# Shaping a nanobody against a NIPSNAP family protein

The target, a NIPSNAP family protein from Alphaproteobacteria: MSIYEFAELQAHTSAAPTASAKLERYLKSDSNRGSVIGCWISEIGALNRIALLRRYDDPQDHETERRQLMTGSDPFACGVHLKSMSLDRCVSFPGVPEPELGRFGPFYEIRTYEMETGGLAPTLATWEQAIPVRRRRSHLVTVLHTVEGTPRMVSIWPYASIEDRQTIRAQAIADGVWPPKDSHKHLKTEMLSTIYLPTDYSPLQ

The starting nanobody: QVQLQESGGGLVQAGGSLRLSCAASGSISSSAMMGWYRQAPGKQREFVAISASVAINYAGSVKGRFTISRDNAKNTVYLQMNSLEPEDTAVYYCNVFNQRNDYWGQGTQVTVSA

Co-folded model of the target and the binder:
Amino acid sequence: MSIYEFAELQAHTSAAPTASAKLERYLKSDSNRGSVIGCWISEIGALNRIALLRRYDDPQDHETERRQLMTGSDPFACGVHLKSMSLDRCVSFPGVPEPELGRFGPFYEIRTYEMETGGLAPTLATWEQAIPVRRRRSHLVTVLHTVEGTPRMVSIWPYASIEDRQTIRAQAIADGVWPPKDSHKHLKTEMLSTIYLPTDYSPLQ
Amino acid sequence: QVQLQESGGGLVQAGGSLRLSCAASGSISSSAMMGWYRQAPGKQREFVAISASVAINYAGSVKGRFTISRDNAKNTVYLQMNSLEPEDTAVYYCNVFNQRNDYWGQGTQVTVSA
Repeated sequence: MSIYEFAELQAHTSAAPTASAKLERYLKSDSNRGSVIGCWISEIGALNRIALLRRYDDPQDHETERRQLMTGSDPFACGVHLKSMSLDRCVSFPGVPEPELGRFGPFYEIRTYEMETGGLAPTLATWEQAIPVRRRRSHLVTVLHTVEGTPRMVSIWPYASIEDRQTIRAQAIADGVWPPKDSHKHLKTEMLSTIYLPTDYSPLQ
Repeated sequence: QVQLQESGGGLVQAGGSLRLSCAASGSISSSAMMGWYRQAPGKQREFVAISASVAINYAGSVKGRFTISRDNAKNTVYLQMNSLEPEDTAVYYCNVFNQRNDYWGQGTQVTVSA
């Protein structure tokens, strides 16, 4: 089972493009031990964010790099531009295939939900039933949940346009295939949705 | 405008090797995605390999046998195909996605005889 790291870097105001350029150099270097899936800068929602998704096939590489990032003075070679950094260790939901690289965007909606205590297990069960039907309506990059700390889930949905996002979601709801049954029952009340655009070097465009 | 020219296809016996090349003319960003797709007779075009700025990926059926590489100075992407099988017989197409524009080559035939 692959380990994923979902990183969220909060840049200082106006610093995200500069931070992103330095991050690209880090990702090309031997310091990066993961396989880059996608890298994005927020456009609508929580601003000044860089989201980075990497896969690790070797848990030791993940542990080594995570330690270096958390204890180093210049994480991702762009630390001077960051207000905060989070590194979430995640696994995919059951039945969700490995992310497919390529062109599905440019608009990536990243939705983040915190779970009520004990809510993750029933959520995994209902999403496992709903995802196969929903994925036929539009592409899904992945759905992940944390394996440490506060239970959270992250879903990543590409769209060709904001209008397409609205149309696709409305039709899926009208057809009764979305949202998953009892989907809000196990979530904390705050749910975040942010539209991201890929960096020009992201493997997901 | 970008134009793509594939080369290196041909006839090879099973177990053999070929190296495909795709040269891009015009202005290509170092962040452009370059890759290979293939289409066997009577089948849909399928993904083979992709090289992006910070990642490389392969279709499961070719992983371990095929290697994609890139020479940014020459605007050229390569596909080294080893341990070829008859099922690899197809027209191989180069693809470049650059600055939100999608470019395709004319294709090069690869035929693997038993």

The site spans two target loops, around Arg103 and Pro203, with a neighbouring helix and strands. Residues are numbered sequentially along each chain, without an antibody numbering scheme. All structures and outcomes here are model predictions, untested by experiment. Each mutant is compared with the parent, the best design so far, and every swap is in the nanobody.

## CDR1 and CDR3 at the target's loops

What does Met33Gly do? In CDR1, Met33 rests against the target's Gly102, Arg103 and Gln205. The mutant is far superior by the score and becomes the parent.

Gly33 has no lasting contact, but the nanobody shifts: its framework Tyr37 hydrogen-bonds to the backbone of target Leu101, and its Phe47 meets target Glu100 and Leu101. Removing bulk probably allows this seating, at the cost of a salt bridge between binder Asp102 and target Arg103.

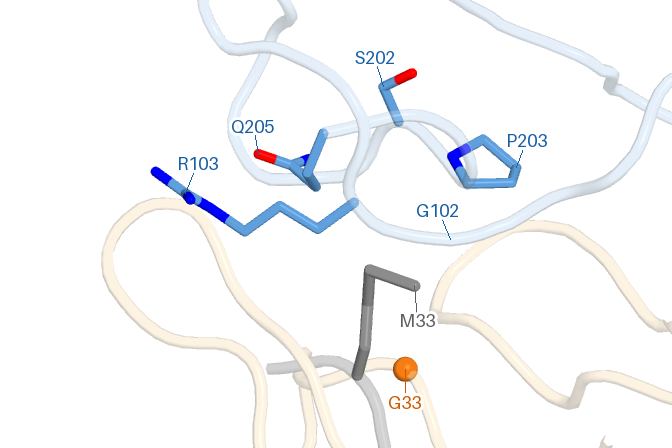
Met33Gly near the target's Gly102, Arg103 and Gln205, with the old side chain gray, the new one orange and target residues blue. The close-ups each come from a single predicted structure, whose polar contacts are dashed; some don't hold up in repeat predictions, and the text doesn't count them.

How does Gln99Ala fare? This CDR3 glutamine hydrogen-bonds through its backbone to target Arg103, donates a bond to the backbone of target Pro198 and touches target Asp200. The modelled interaction gets weaker. Alanine makes backbone bonds to target Arg103 and Gln205, but loses the other two contacts, which likely need a long, polar side chain.

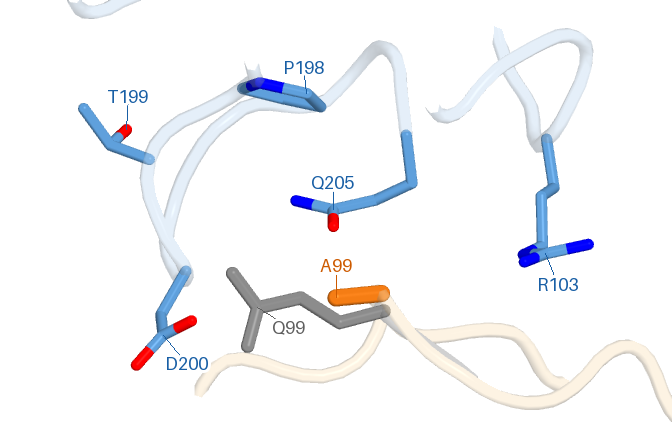
Gln99Ala with the target's Arg103, Pro198, Asp200 and Gln205.

## The CDR2 patch and the CDR3 edge

Is there room for Val54Ile? Val54, in CDR2, nestles among the target's Leu27, Lys28, Val36, Tyr201 and Pro203. The swap is predicted to weaken binding greatly. The model finds no reliable placement for the nanobody, so contacts cannot explain the loss, though one extra carbon may overfill this largely hydrophobic patch.

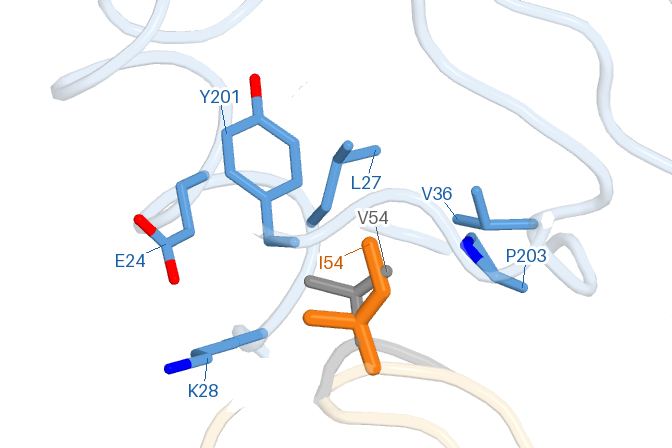
Val54Ile among the target's Leu27, Lys28, Val36, Tyr201 and Pro203.

What about Asp102Glu, in CDR3? The aspartate lies against target Arg103. By the score, the mutant is inferior. Glutamate keeps the charge and the contact, but binder Phe47 leaves target Leu101, and binder Gly60 loses its backbone bond to target Glu98. The longer chain may nudge the framework out of position.

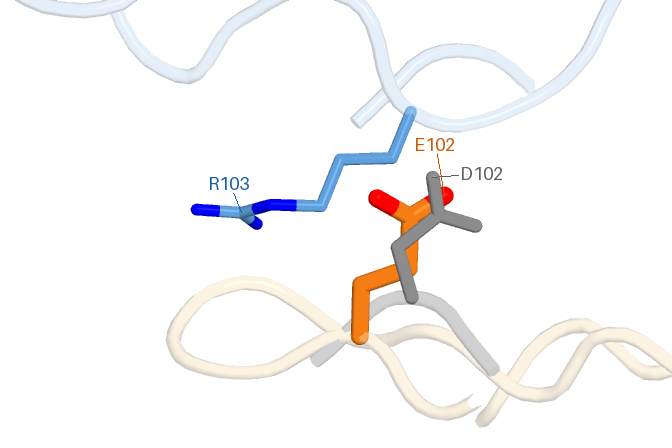
Asp102Glu beside the target's Arg103.

Does Val54Met suit the patch around target Leu27, Val36 and Tyr201, where valine sits? It is predicted to be very harmful. Methionine touches the same residues as valine, yet binder Tyr37 and Phe47 both lose target Leu101. Together with isoleucine, this suggests that a larger side chain here disturbs the overall fit.

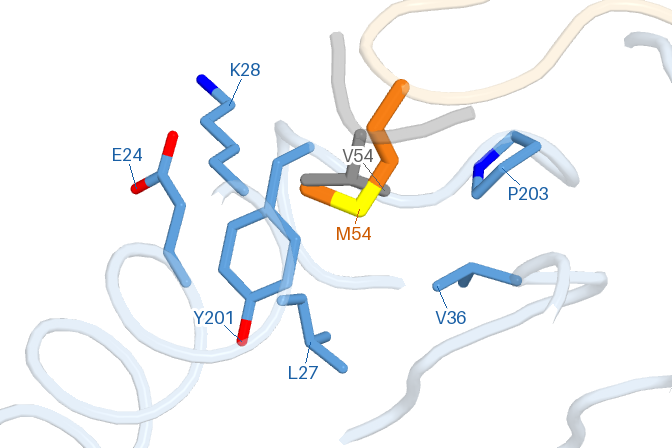
Val54Met among the target's Leu27, Val36, Tyr201 and Pro203.

Can Gln99Val replace glutamine's contacts with target Arg103, Pro198 and Asp200? The model predicts weaker binding. Valine makes backbone bonds to target Arg103 and Gln205 and leans on Pro198, but it cannot hydrogen-bond through its side chain. Nonpolar contact seems a poor substitute.

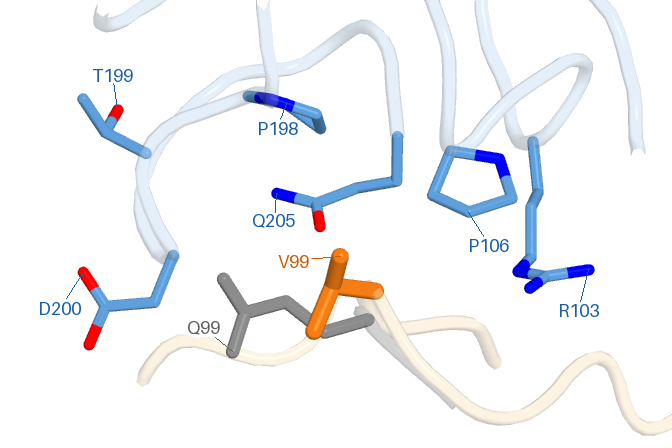
Gln99Val with the target's Arg103, Pro198, Asp200 and Gln205.

What happens with Ala52Leu? This CDR2 alanine sits against target Pro203. The mutant is far inferior by the score, and the model cannot settle on a bound arrangement. A plausible guess is that the proline ring leaves room for a methyl group and little more.

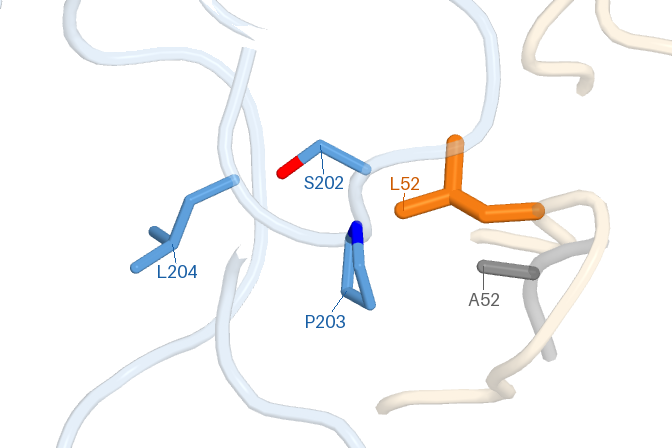
Ala52Leu next to the target's Ser202, Pro203 and Leu204.

How does Gln99Asn compare with the glutamine that reaches target Pro198 and Asp200? The modelled interaction gets much weaker. Asparagine keeps the amide but is one carbon shorter, and it makes only backbone bonds, to target Arg103 and Gln205. All three replacements lose the hydrogen bond to Pro198, so reach probably matters along with polarity. The contacts do not show why asparagine fares worst.

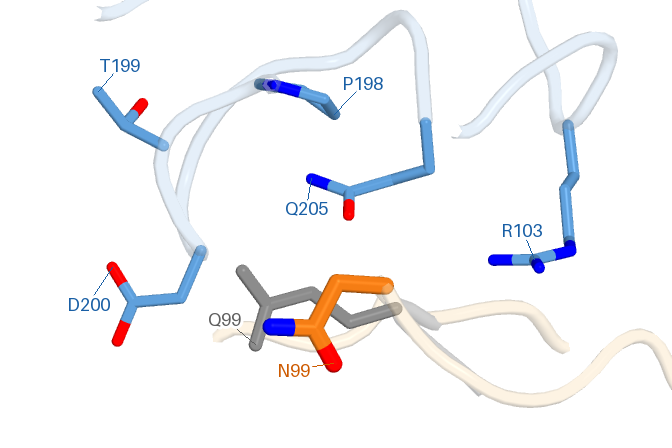
Gln99Asn with the target's Arg103, Pro198, Asp200 and Gln205.

## Around the target's strands and Arg103 loop

Does Ile56Thr matter, when this CDR2 isoleucine has no consistent contact with the target? The swap is predicted to be helpful, and it joins Gly33 in the parent. Threonine only grazes target Ser35, and the bond from binder Gly60 to target Glu98 disappears, so the contacts leave the gain unexplained. A smaller, polar residue may simply suit this peripheral spot.

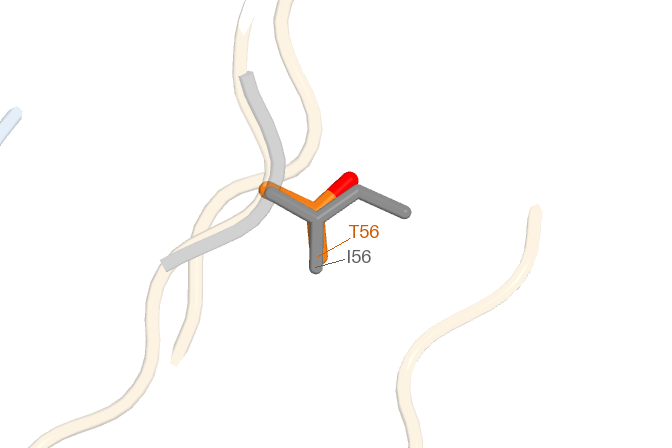
Ile56Thr, with no target residue close enough to draw.

What does Gly33Met do to this parent, whose glycine makes no stable contact? It is predicted to weaken binding sharply. Methionine meets target Gly102, Arg103, Pro203 and Gln205, and the nanobody shifts. New hydrogen bonds form to target Glu24 and Gln205, but binder Tyr37 and Phe47 let go of the target's Leu101 loop. In this setting, methionine appears to trade away the more valuable framework grip.

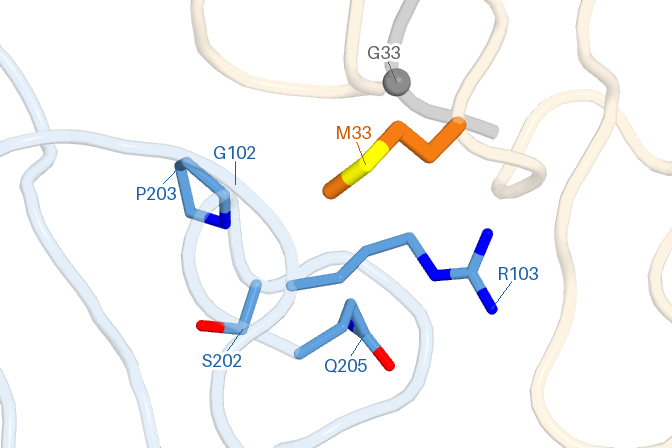
Gly33Met near the target's Gly102, Arg103, Pro203 and Gln205.

What comes of Asn57Met? In CDR2, Asn57 hydrogen-bonds to target Arg55 and touches target Leu101. The modelled interaction weakens. Methionine keeps the Leu101 contact and adds target Ile37, but gives up the bond to arginine, which is probably worth more than the added hydrophobic contact.

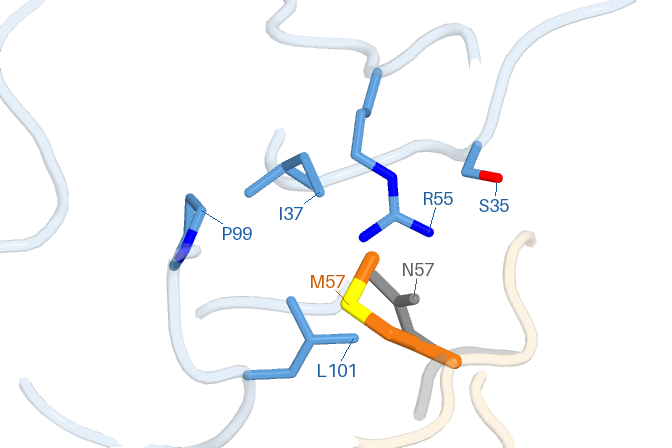
Asn57Met with the target's Ile37, Arg55 and Leu101.

How about Asp102Ala, which removes the carboxylate beside target Arg103? The mutant comes out far inferior by the score. Alanine still touches the arginine, and new hydrogen bonds join binder Ser53 to target Glu24 and binder Arg100 to target Arg103. The contacts therefore do not explain the drop, but a nearby negative charge may help even without a steady salt bridge.

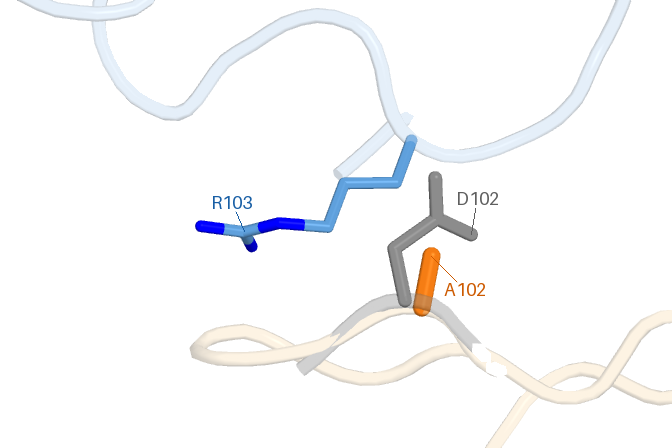
Asp102Ala beside the target's Arg103.

Can Asn57Tyr take over asparagine's contacts with target Arg55 and Leu101? The prediction is for much weaker binding, with no dependable docked structure. Tyrosine can hydrogen-bond, but its ring may be too bulky for a position where a compact amide fits.

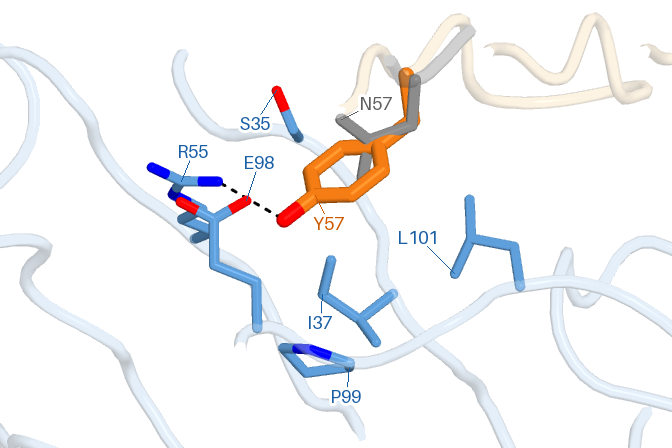
Asn57Tyr with the target's Ile37, Arg55 and Leu101.

What is the effect of Ala55Gly? This CDR2 alanine touches target Val36 and Pro203. The swap is predicted to strengthen binding and is carried into the parent. Glycine has no persistent contact, but binder Gly60 regains its backbone bond to target Glu98. Glycine's wider range of backbone angles may let CDR2 settle more comfortably.

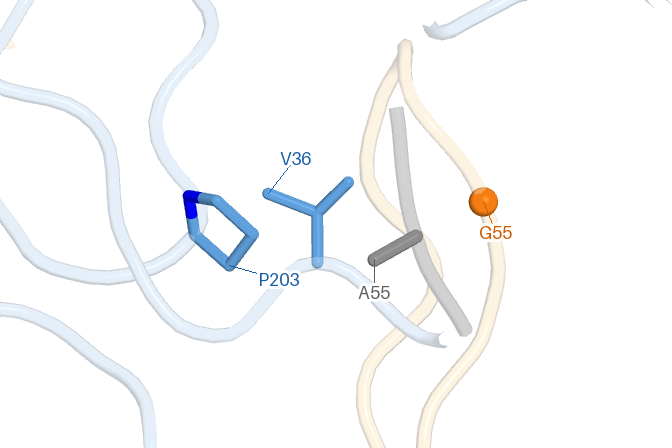
Ala55Gly near the target's Val36 and Pro203.

## CDR3 and CDR1 beside Arg103 and Gln205

Does Asn101Ser make a difference? This CDR3 asparagine only brushes target Arg103. The score is essentially unchanged, and the parent stays. Serine makes the same glancing contact, suggesting that neither side chain contributes much.

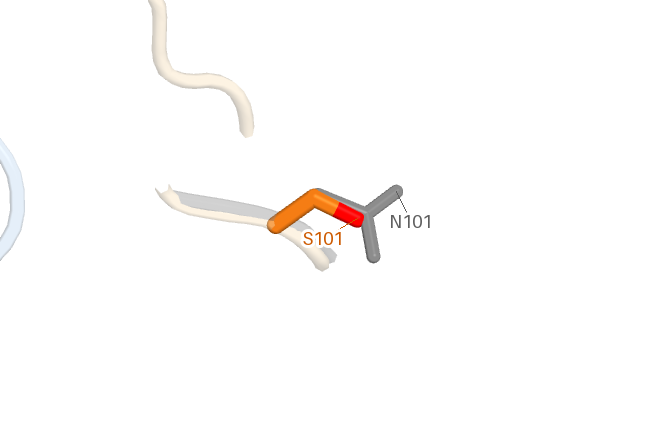
Asn101Ser, with no target residue near enough to be shown.

And Gly33Met, now that the parent carries Gly55? Gly33 still has no regular partner on the target. The swap is predicted to be harmless, though it brings no clear gain and is not kept.

Methionine now lies against target Tyr201, Ser202 and Gln205. Binder Ala52 and Phe97 lose target Pro203, but the framework grip survives. Only Ala55Gly separates this from the previous Gly33Met mutant, so a more pliable CDR2 may let methionine fit without displacing the nanobody.

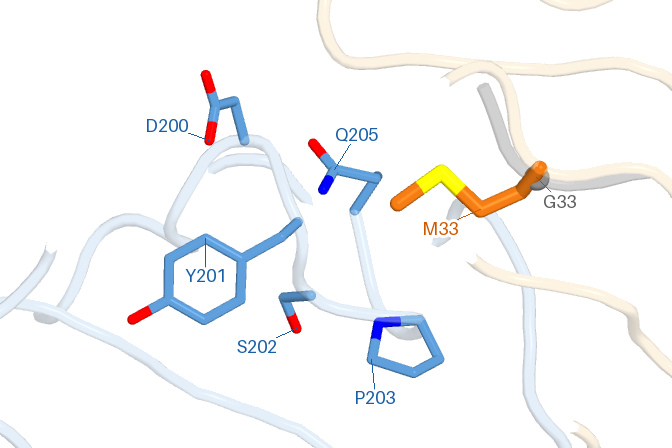
Gly33Met near the target's Tyr201, Ser202 and Gln205.

## What this target wants

The best design carries Met33Gly + Ala55Gly + Ile56Thr. It is far superior to the start by the score, and its interface is confidently modelled.

Its sequence: QVQLQESGGGLVQAGGSLRLSCAASGSISSSAGMGWYRQAPGKQREFVAISASVGTNYAGSVKGRFTISRDNAKNTVYLQMNSLEPEDTAVYYCNVFNQRNDYWGQGTQVTVSA

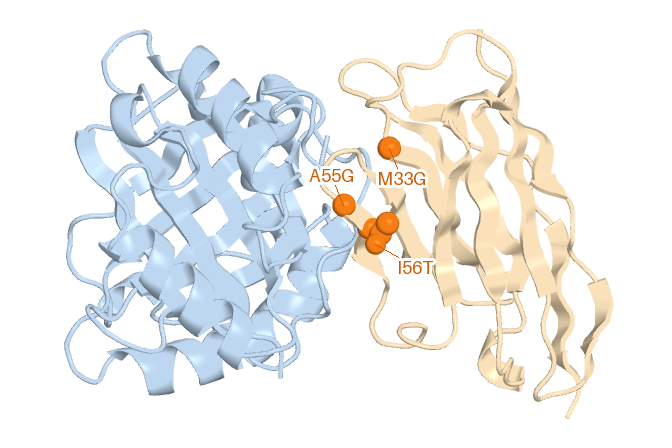
The final complex, target pale blue and nanobody pale orange, with orange spheres marking the residues changed from the start.

The predictions favor a framework that grips the target's Leu101 loop through the aromatic Tyr37 and Phe47, helped by Ile50 and the Gly60 backbone. Binder Lys63 adds a salt bridge to target Asp57. None of these binder positions was varied.

In CDR2, the model prefers small nonpolar residues: Ala52 against target Pro203, and Val54 in the patch of target Leu27, Val36 and Tyr201. Asn57 supplies a compact amide for target Arg55 and the backbone of target Val36, while Gly55 and Thr56 do better than their more hydrophobic predecessors.

In CDR3, Phe97 and the Asn98 backbone meet target Arg103. The predictions favor the long amide of Gln99 for reaching target Pro198, and the short acid of Asp102 beside Arg103. Binder position 101 accepts asparagine or serine.

The changes to avoid, on these predictions, are added bulk at binder positions 52, 54 and 57, shortening Gln99, and lengthening or neutralizing Asp102. Glycine is the safer choice at 33, since methionine is tolerated only alongside Gly55.